Interviewer: How does a small antibody domain hold a surface that is mostly greasy, rich in tryptophan and tyrosine, yet edged with positive charge? The target is a transcriptional regulator from Burkholderiaceae, possibly just one domain of it, and the binder is a nanobody.
Target sequence: MEFEYRGFNIECAASLGGAGFAGSASVRRVSNERDEPFESGTLKLFPTSLQAINYARVWAEIWCDTQLDTARPAAMLKRR
Starting nanobody: EVQLVESGGGLVQAGGSLRLSCVASGIDVEDQHLAWYRQPPGNERDWVATIAGDKLFYADSVKGRFTVSRDNAKNTLYLQMNSLEPEDTATYYCWDYFTEIWGQGTLVTVSS

Designer: It has to cover the nonpolar patch closely and still suit the charged rim. On the target, Tyr55, Val58, Trp59, Ile62 and Trp63 form much of the patch, with Lys44 and Arg79 near its edges. The binder's His33, Phe57, Tyr97 and Phe98 lie against the patch, while its Asp31 forms a salt bridge with Lys44. Numbers simply count along each chain, not by an antibody scheme. Nothing here is measured: the structures are computed, and each effect we discuss rests on how a structure prediction model scores the interface.

Interviewer: The first trial is Ala52Val, in CDR2. Does it strengthen or weaken the predicted complex with the target?

Designer: Ala52 only grazes the target's Trp59 and Ile62. The mutation is predicted to weaken the complex greatly, so the starting design remains the baseline. The model no longer places the binder with confidence, so there are no new contacts to read. Perhaps there is little room for extra bulk here.

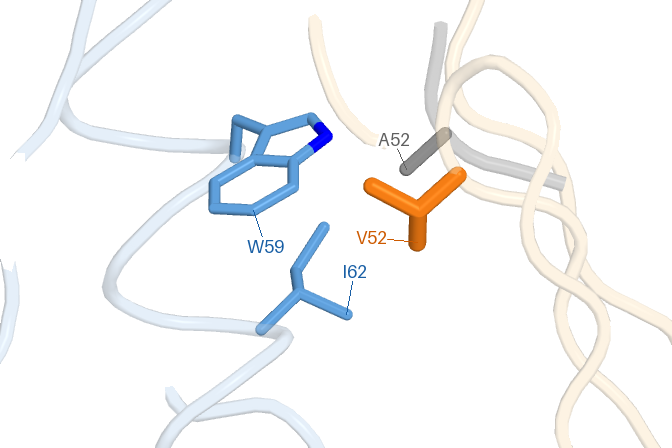
Close-up of Ala52Val, with the old side chain in gray, the new one in orange and the target's Trp59 and Ile62 in blue. Here and below, any dashes link polar atoms that lie close in one sampled model; the description keeps to bonds found in a majority of the models.

Interviewer: Next, Ala52Phe and Glu100Tyr together. Does this variant lose or gain predicted affinity relative to the baseline?

Designer: Ala52 is that same light contact, and Glu100, in CDR3, rests against the target's Arg79. The pair is predicted to lose affinity, by a large margin, and the baseline stays. Again the model finds no pose it trusts. Phe52 is bulkier still, which fits the idea of a tight spot, but Glu100Tyr also removes a negative charge beside an arginine. This trial can't divide the blame.

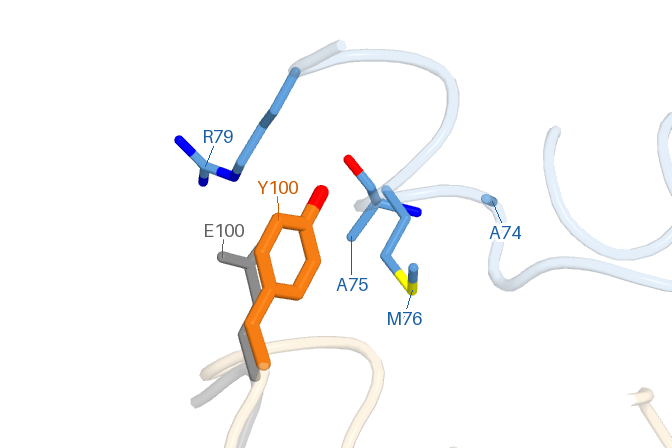
Close-up of Glu100Tyr, laid onto the earlier design's pose, with the target's Ala74, Ala75, Met76 and Arg79.

Interviewer: Now Asp31Phe in CDR1 with Gly53Ala in CDR2. Tell me if the pair compromises binding.

Designer: Asp31 holds the salt bridge with the target's Lys44, and Gly53 lightly touches Tyr55 and Trp59. The prediction is that binding isn't compromised; it is plainly strengthened, and both mutations carry forward into the new baseline. Phe31 now lies along Lys44 and Phe46, and Ala53 sits against Tyr55. Glu100 loses its contact with Arg79. The added nonpolar contact may outweigh the lost salt bridge, though the two mutations aren't separated.

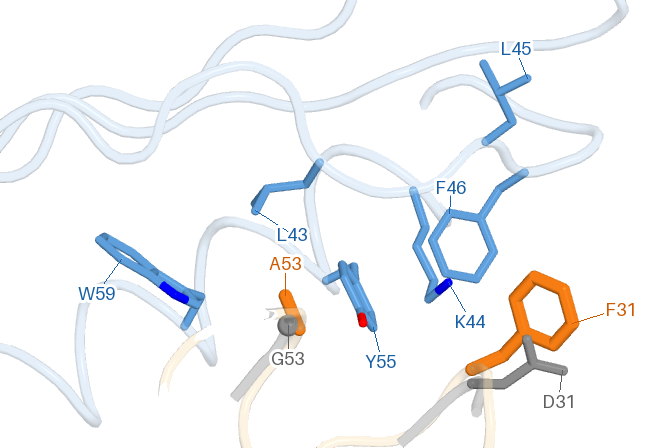
Close-up of Asp31Phe and Gly53Ala, with the target's Leu43, Lys44, Leu45, Phe46, Tyr55 and Trp59.

Interviewer: On that baseline, Tyr97Asp in CDR3. Is this version predicted to be a better binder?

Designer: Tyr97 lies against the target's Val58 and Ile62. No, it's predicted to be a much poorer binder, and the baseline is unchanged. The confident pose disappears. A likely reason is that a small, negatively charged side chain replaces a large aromatic one facing two nonpolar residues.

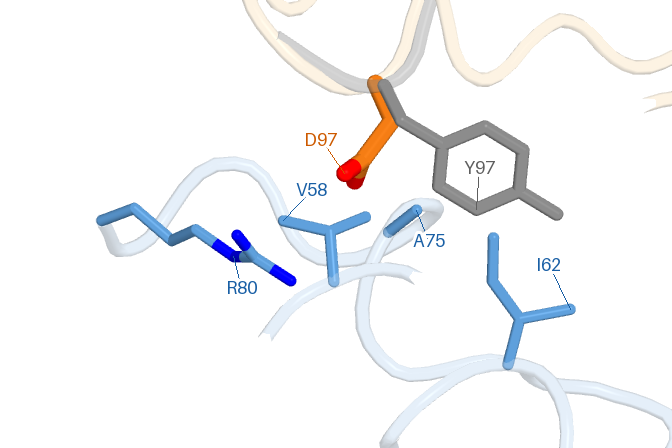
Close-up of Tyr97Asp, laid onto the earlier design's pose, with the target's Val58, Ile62, Ala75 and Arg80.

Interviewer: Then Ala52Trp with Ala53Met. Does the pair strengthen or weaken the predicted complex?

Designer: Ala52 grazes Trp59 and Ile62, and Ala53 sits against Tyr55. The pair is predicted to weaken the complex severely, so neither mutation is kept. No reliable pose remains. Both side chains grow a great deal, so crowding is a fair guess, but the trial doesn't show which one matters more.

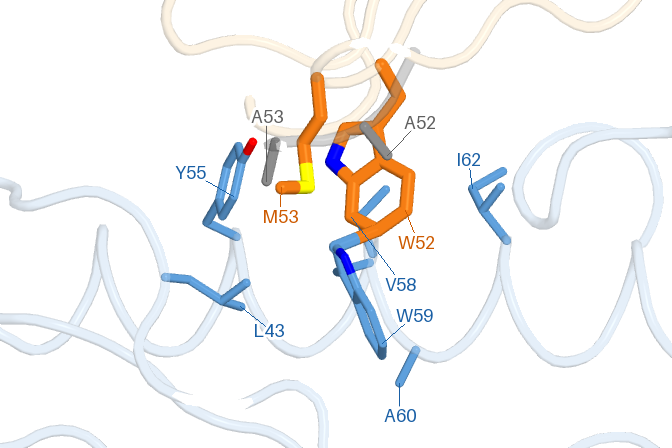
Close-up of Ala52Trp and Ala53Met, with the target's Leu43, Tyr55, Val58, Trp59, Ala60 and Ile62.

Interviewer: His33Val in CDR1, with Ala53Leu. Does the variant lose or gain predicted affinity?

Designer: His33 does a lot: its side chain hydrogen-bonds to the backbone of the target's Tyr55 and also touches Tyr55, Val58, Trp59 and Ile62. Ala53 meets Tyr55. The double variant is predicted to lose affinity, again heavily, and the baseline stands. The pose is lost. Valine can't make a side-chain hydrogen bond, which may hurt, but Leu53 adds bulk at the same time, so the cause stays open.

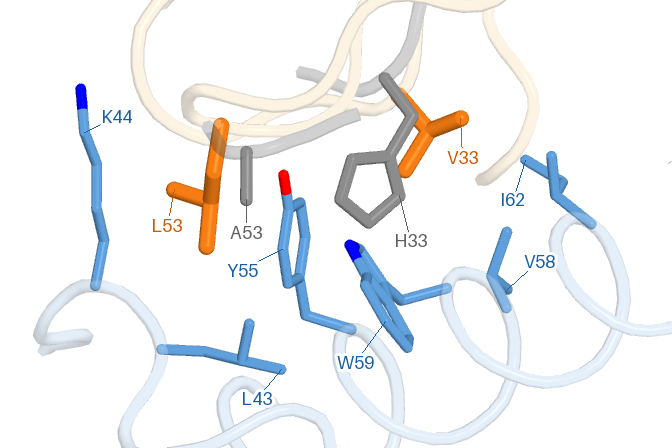
Close-up of His33Val and Ala53Leu, with the target's Leu43, Lys44, Tyr55, Val58, Trp59 and Ile62.

Interviewer: Lys55Phe, in CDR2. Does it compromise binding?

Designer: Lys55 lies against the target's Trp59. Binding isn't compromised in the prediction; it is strengthened by a large margin, and Phe55 joins the baseline. It keeps Trp59 and adds Phe38 and Ser40. The probable reason is that a flat aromatic ring suits this aromatic neighborhood better than a charged, flexible lysine.

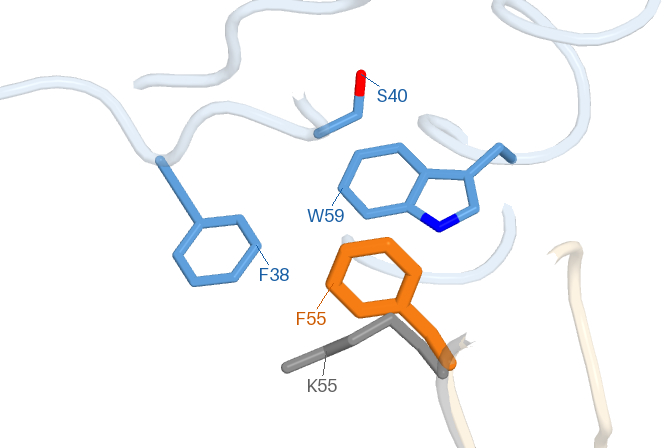
Close-up of Lys55Phe, with the target's Phe38, Ser40 and Trp59.

Interviewer: Back to CDR3 with Tyr97Phe, which removes only a hydroxyl. Is it predicted to be a better binder than the baseline?

Designer: The tyrosine still touches Val58 and Ile62. No, the phenylalanine version is predicted to be a far poorer binder, and Tyr97 stays. The model loses its confident pose. The hydroxyl seems to matter, but the listed contacts show no polar partner for it, so they don't explain why.

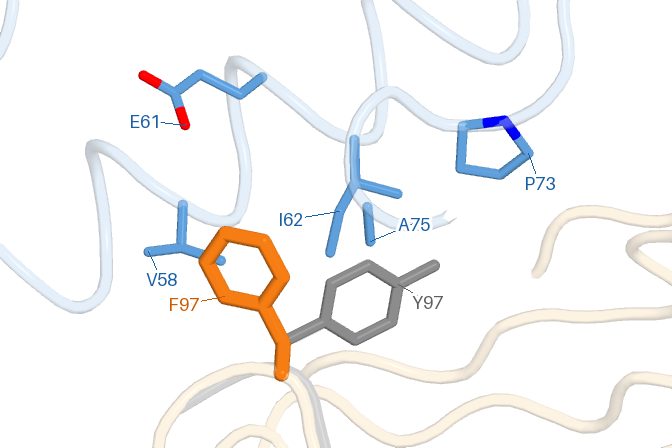
Close-up of Tyr97Phe, laid onto the earlier design's pose, with the target's Val58, Glu61, Ile62, Pro73 and Ala75.

Interviewer: Phe55Met keeps that CDR2 position nonpolar but gives up the ring. Does it strengthen or weaken the predicted complex?

Designer: Phe55 covers Phe38, Ser40 and Trp59. Methionine is predicted to weaken the complex, plainly though not drastically, so Phe55 is retained. Met55 still reaches Phe38 and Trp59 but not Ser40. Elsewhere, Tyr37 and Tyr97 gain contact with the target's Pro73, while the binder's Glu44 loses a salt bridge with Arg79. Losing the aromatic ring is the likely cost.

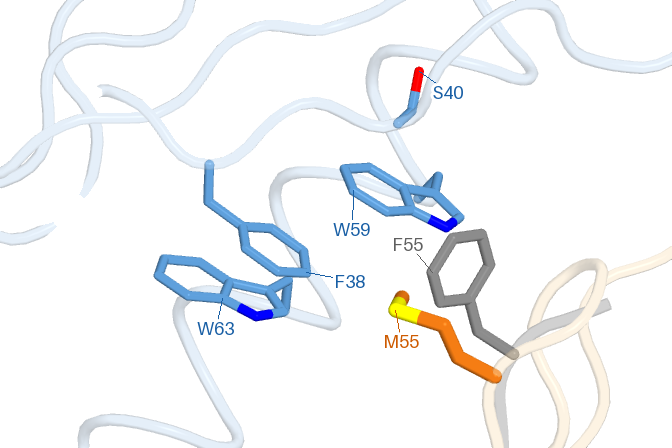
Close-up of Phe55Met, with the target's Phe38, Ser40, Trp59 and Trp63.

Interviewer: Two neighbors in CDR3 next: Tyr97Leu and Phe98Tyr. Does the variant gain or lose predicted affinity?

Designer: Tyr97 meets Val58 and Ile62, and Phe98 meets Tyr55 and Val58. The pair is predicted to lose affinity, by a wide margin, and the baseline holds. No dependable pose survives. Leu97 lacks both ring and hydroxyl, which may be the trouble, but Tyr98 changes the neighboring contact too, so this trial alone can't assign the loss.

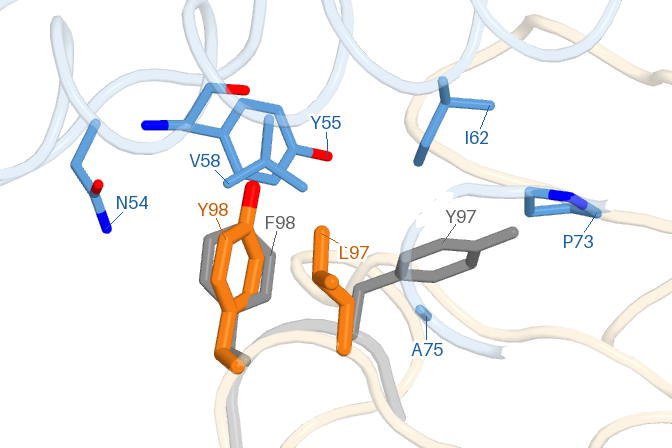
Close-up of Phe98Tyr and Tyr97Leu, laid onto the earlier design's pose, with the target's Asn54, Tyr55, Val58, Ile62, Pro73 and Ala75.

Interviewer: Phe55Ile puts a branched side chain at the CDR2 position. Is predicted binding compromised?

Designer: Phe55 is still spread over Phe38, Ser40 and Trp59. Yes, binding is predicted to be badly compromised, and the mutation is dropped. Ile55 only brushes Trp59. Trp47 gains a backbone hydrogen bond with Ala71 and Trp95 reaches Met76, but Glu44 loses its salt bridge with Arg79, and the binder's Arg70 comes near Lys44, like charge to like. The shorter, ringless side chain probably covers too little.

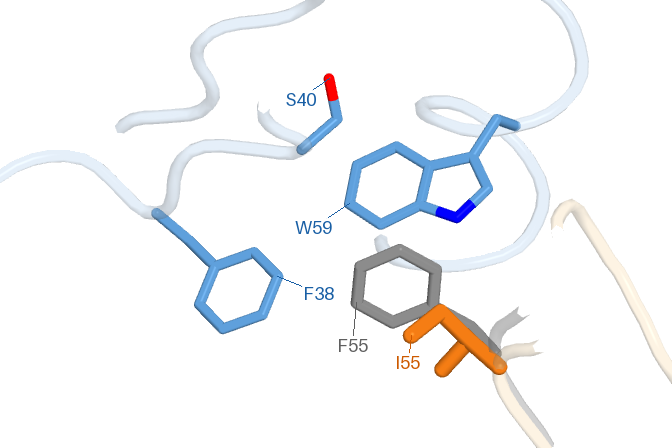
Close-up of Phe55Ile, with the target's Phe38, Ser40 and Trp59.

Interviewer: Phe57Leu, further along CDR2. Is this predicted to be the better binder?

Designer: Phe57 touches the target's Ile62, Trp63 and Thr66. No, leucine makes a much poorer binder in the prediction, so Phe57 stays. Leu57 keeps Trp63 and Thr66 but loses Ile62, and Thr50 loses Ile62 as well. Glu44's salt bridge with Arg79 also goes. The smaller side chain likely leaves Ile62 less well covered.

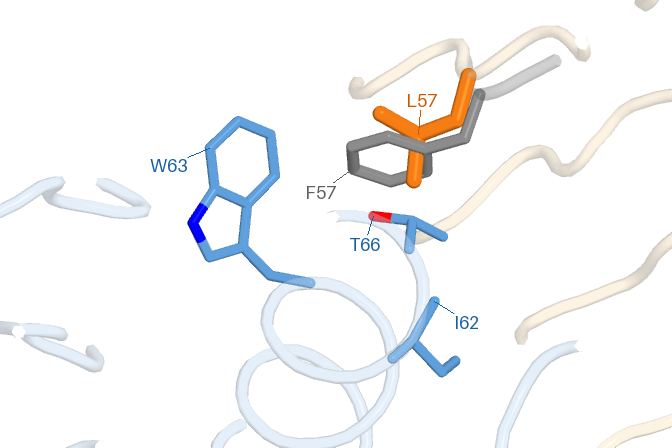
Close-up of Phe57Leu, with the target's Ile62, Trp63 and Thr66.

Interviewer: Ala53Met, this time alone. Does it strengthen or weaken the predicted complex?

Designer: Ala53 sits against Tyr55. Methionine is predicted to weaken the complex greatly, and alanine is kept. The confident pose is gone, so this mutation is damaging even without a partner. A long side chain probably doesn't fit where a methyl group does.

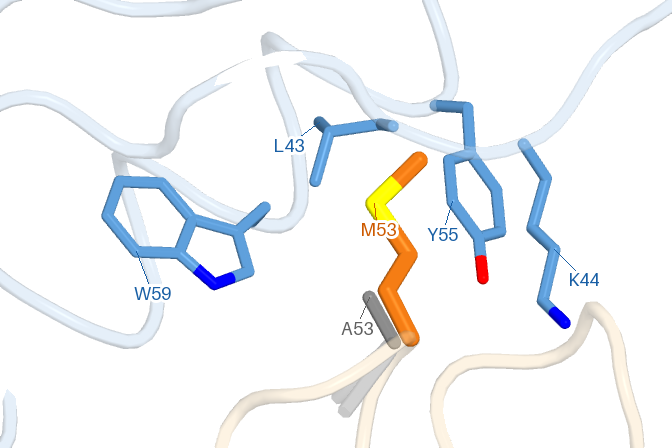
Close-up of Ala53Met, laid onto the earlier design's pose, with the target's Leu43, Lys44, Tyr55 and Trp59.

Interviewer: And Tyr97Leu alone, without the change at 98. Is predicted affinity gained or lost?

Designer: Tyr97 has the same Val58 and Ile62 contacts as before. Affinity is predicted to be lost, by a large margin, and the baseline is unchanged. Once more the model has no trusted pose. Leu97 is therefore enough to do the damage, and Tyr98 remains unjudged. Being nonpolar isn't sufficient at this position.

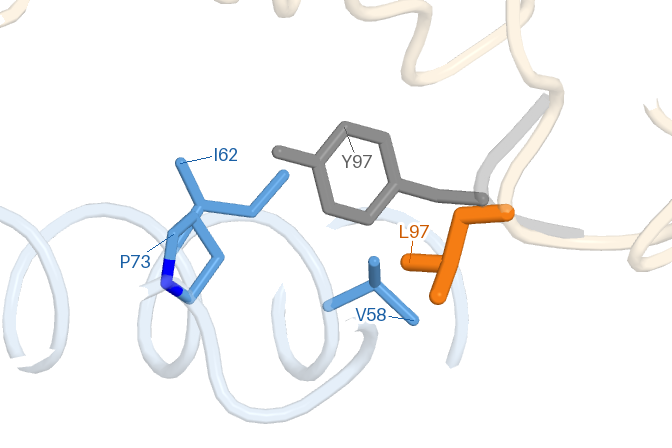
Close-up of Tyr97Leu, laid onto the earlier design's pose, with the target's Val58, Ile62 and Pro73.

Interviewer: Phe55Leu with Phe57Met replaces both CDR2 rings. Does that compromise predicted binding?

Designer: Phe55 covers Phe38, Ser40 and Trp59; Phe57 covers Ile62, Trp63 and Thr66. Yes, binding is predicted to be severely compromised, and both rings stay in the baseline. Leu55 keeps only Trp59, and Met57 loses Ile62. Thr50's contact with Ile62 and Glu44's salt bridge with Arg79 vanish too. Reduced aromatic coverage is the likely reason, with the two shares unresolved.

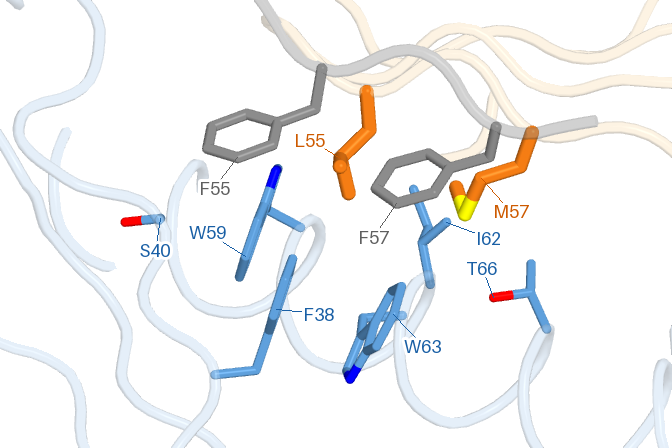
Close-up of Phe57Met and Phe55Leu, with the target's Phe38, Ser40, Trp59, Ile62, Trp63 and Thr66.

Interviewer: Phe98Leu takes a ring out of CDR3. Is it predicted to be a better binder than the baseline?

Designer: Phe98 rests on Tyr55 and Val58. Yes, it's predicted to be the better binder, by a plain margin, and Leu98 enters the baseline. It touches the same two residues. Tyr37 gains Pro73, while Glu44 loses its salt bridge with Arg79. Leucine is evidently nonpolar enough for this spot, but the contacts don't explain why it does better.

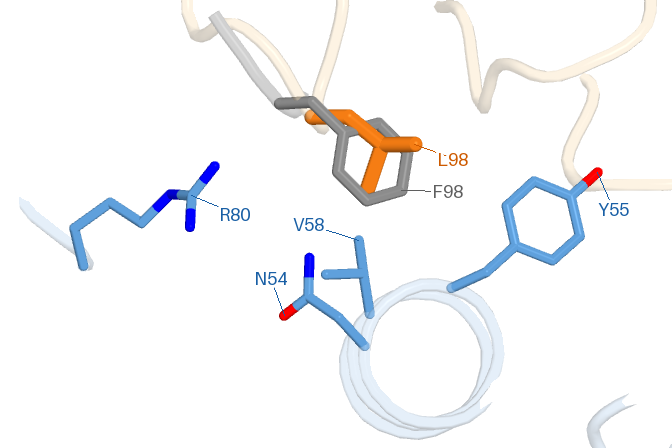
Close-up of Phe98Leu, with the target's Asn54, Tyr55, Val58 and Arg80.

Interviewer: Phe31Tyr, in CDR1, adds a hydroxyl. Does it strengthen or weaken the predicted complex?

Designer: Phe31 lies along Lys44 and Phe46. The mutation is predicted to do neither, so the baseline keeps Phe31. Tyr31 makes the same two contacts, though Tyr37 loses Pro73. The ring common to both side chains probably does most of the work.

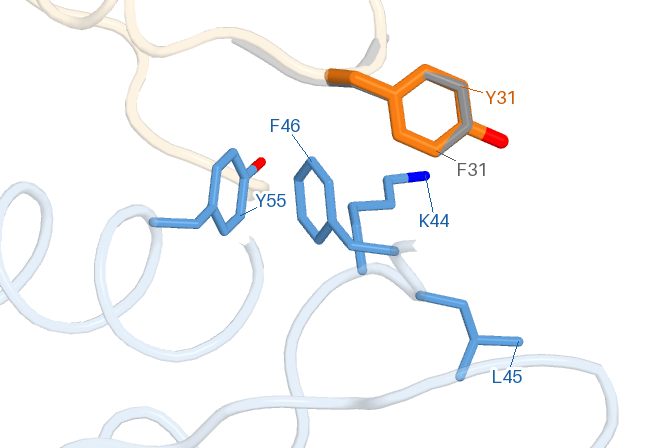
Close-up of Phe31Tyr, with the target's Lys44, Leu45, Phe46 and Tyr55.

Interviewer: Where does that leave the design?

Designer: The best is the baseline from the Phe98Leu trial: the start plus Asp31Phe, Gly53Ala, Lys55Phe and Phe98Leu. It is predicted to be far better than the start, with a confident interface.
Final nanobody: EVQLVESGGGLVQAGGSLRLSCVASGIDVEFQHLAWYRQPPGNERDWVATIAADFLFYADSVKGRFTVSRDNAKNTLYLQMNSLEPEDTATYYCWDYLTEIWGQGTLVTVSS

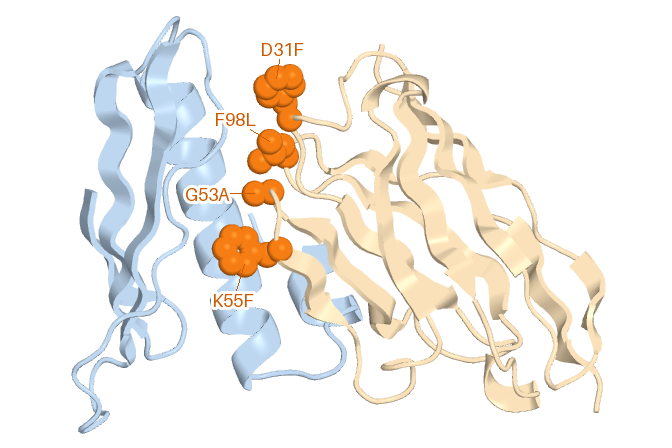
The whole final complex, with the target in pale blue, the binder in pale orange and the side chains that differ from the start as orange spheres.

Interviewer: So what does this target want from a binder?

Designer: The predictions favor aromatic rings at 55 and 57, covering Phe38 and Trp59 with one and Ile62, Trp63 and Thr66 with the other. Every ringless replacement tried there does worse. Position 97 wants tyrosine itself: Asp, Phe and Leu all fail. Position 98 accepts Phe and prefers Leu; Tyr there was tried only beside a harmful change. At 31, Phe and Tyr do equally well against Lys44 and Phe46.

Keep 52 and 53 small. Val52 and Met53 each fail alone, and Ala53 arrived in a pair, so its own benefit is unproven. Keeping His33 is prudent, given its hydrogen bond and broad contacts, though it was never tested alone. The same caution covers Glu100, which in the final model forms a salt bridge with the target's Arg80. Glu30 pairs with Lys44 there, so acidic residues can still serve the rim while nonpolar ones cover the center. Above all, avoid bulk at 52 and 53, and avoid trading away the rings at 55 and 57 or the tyrosine at 97.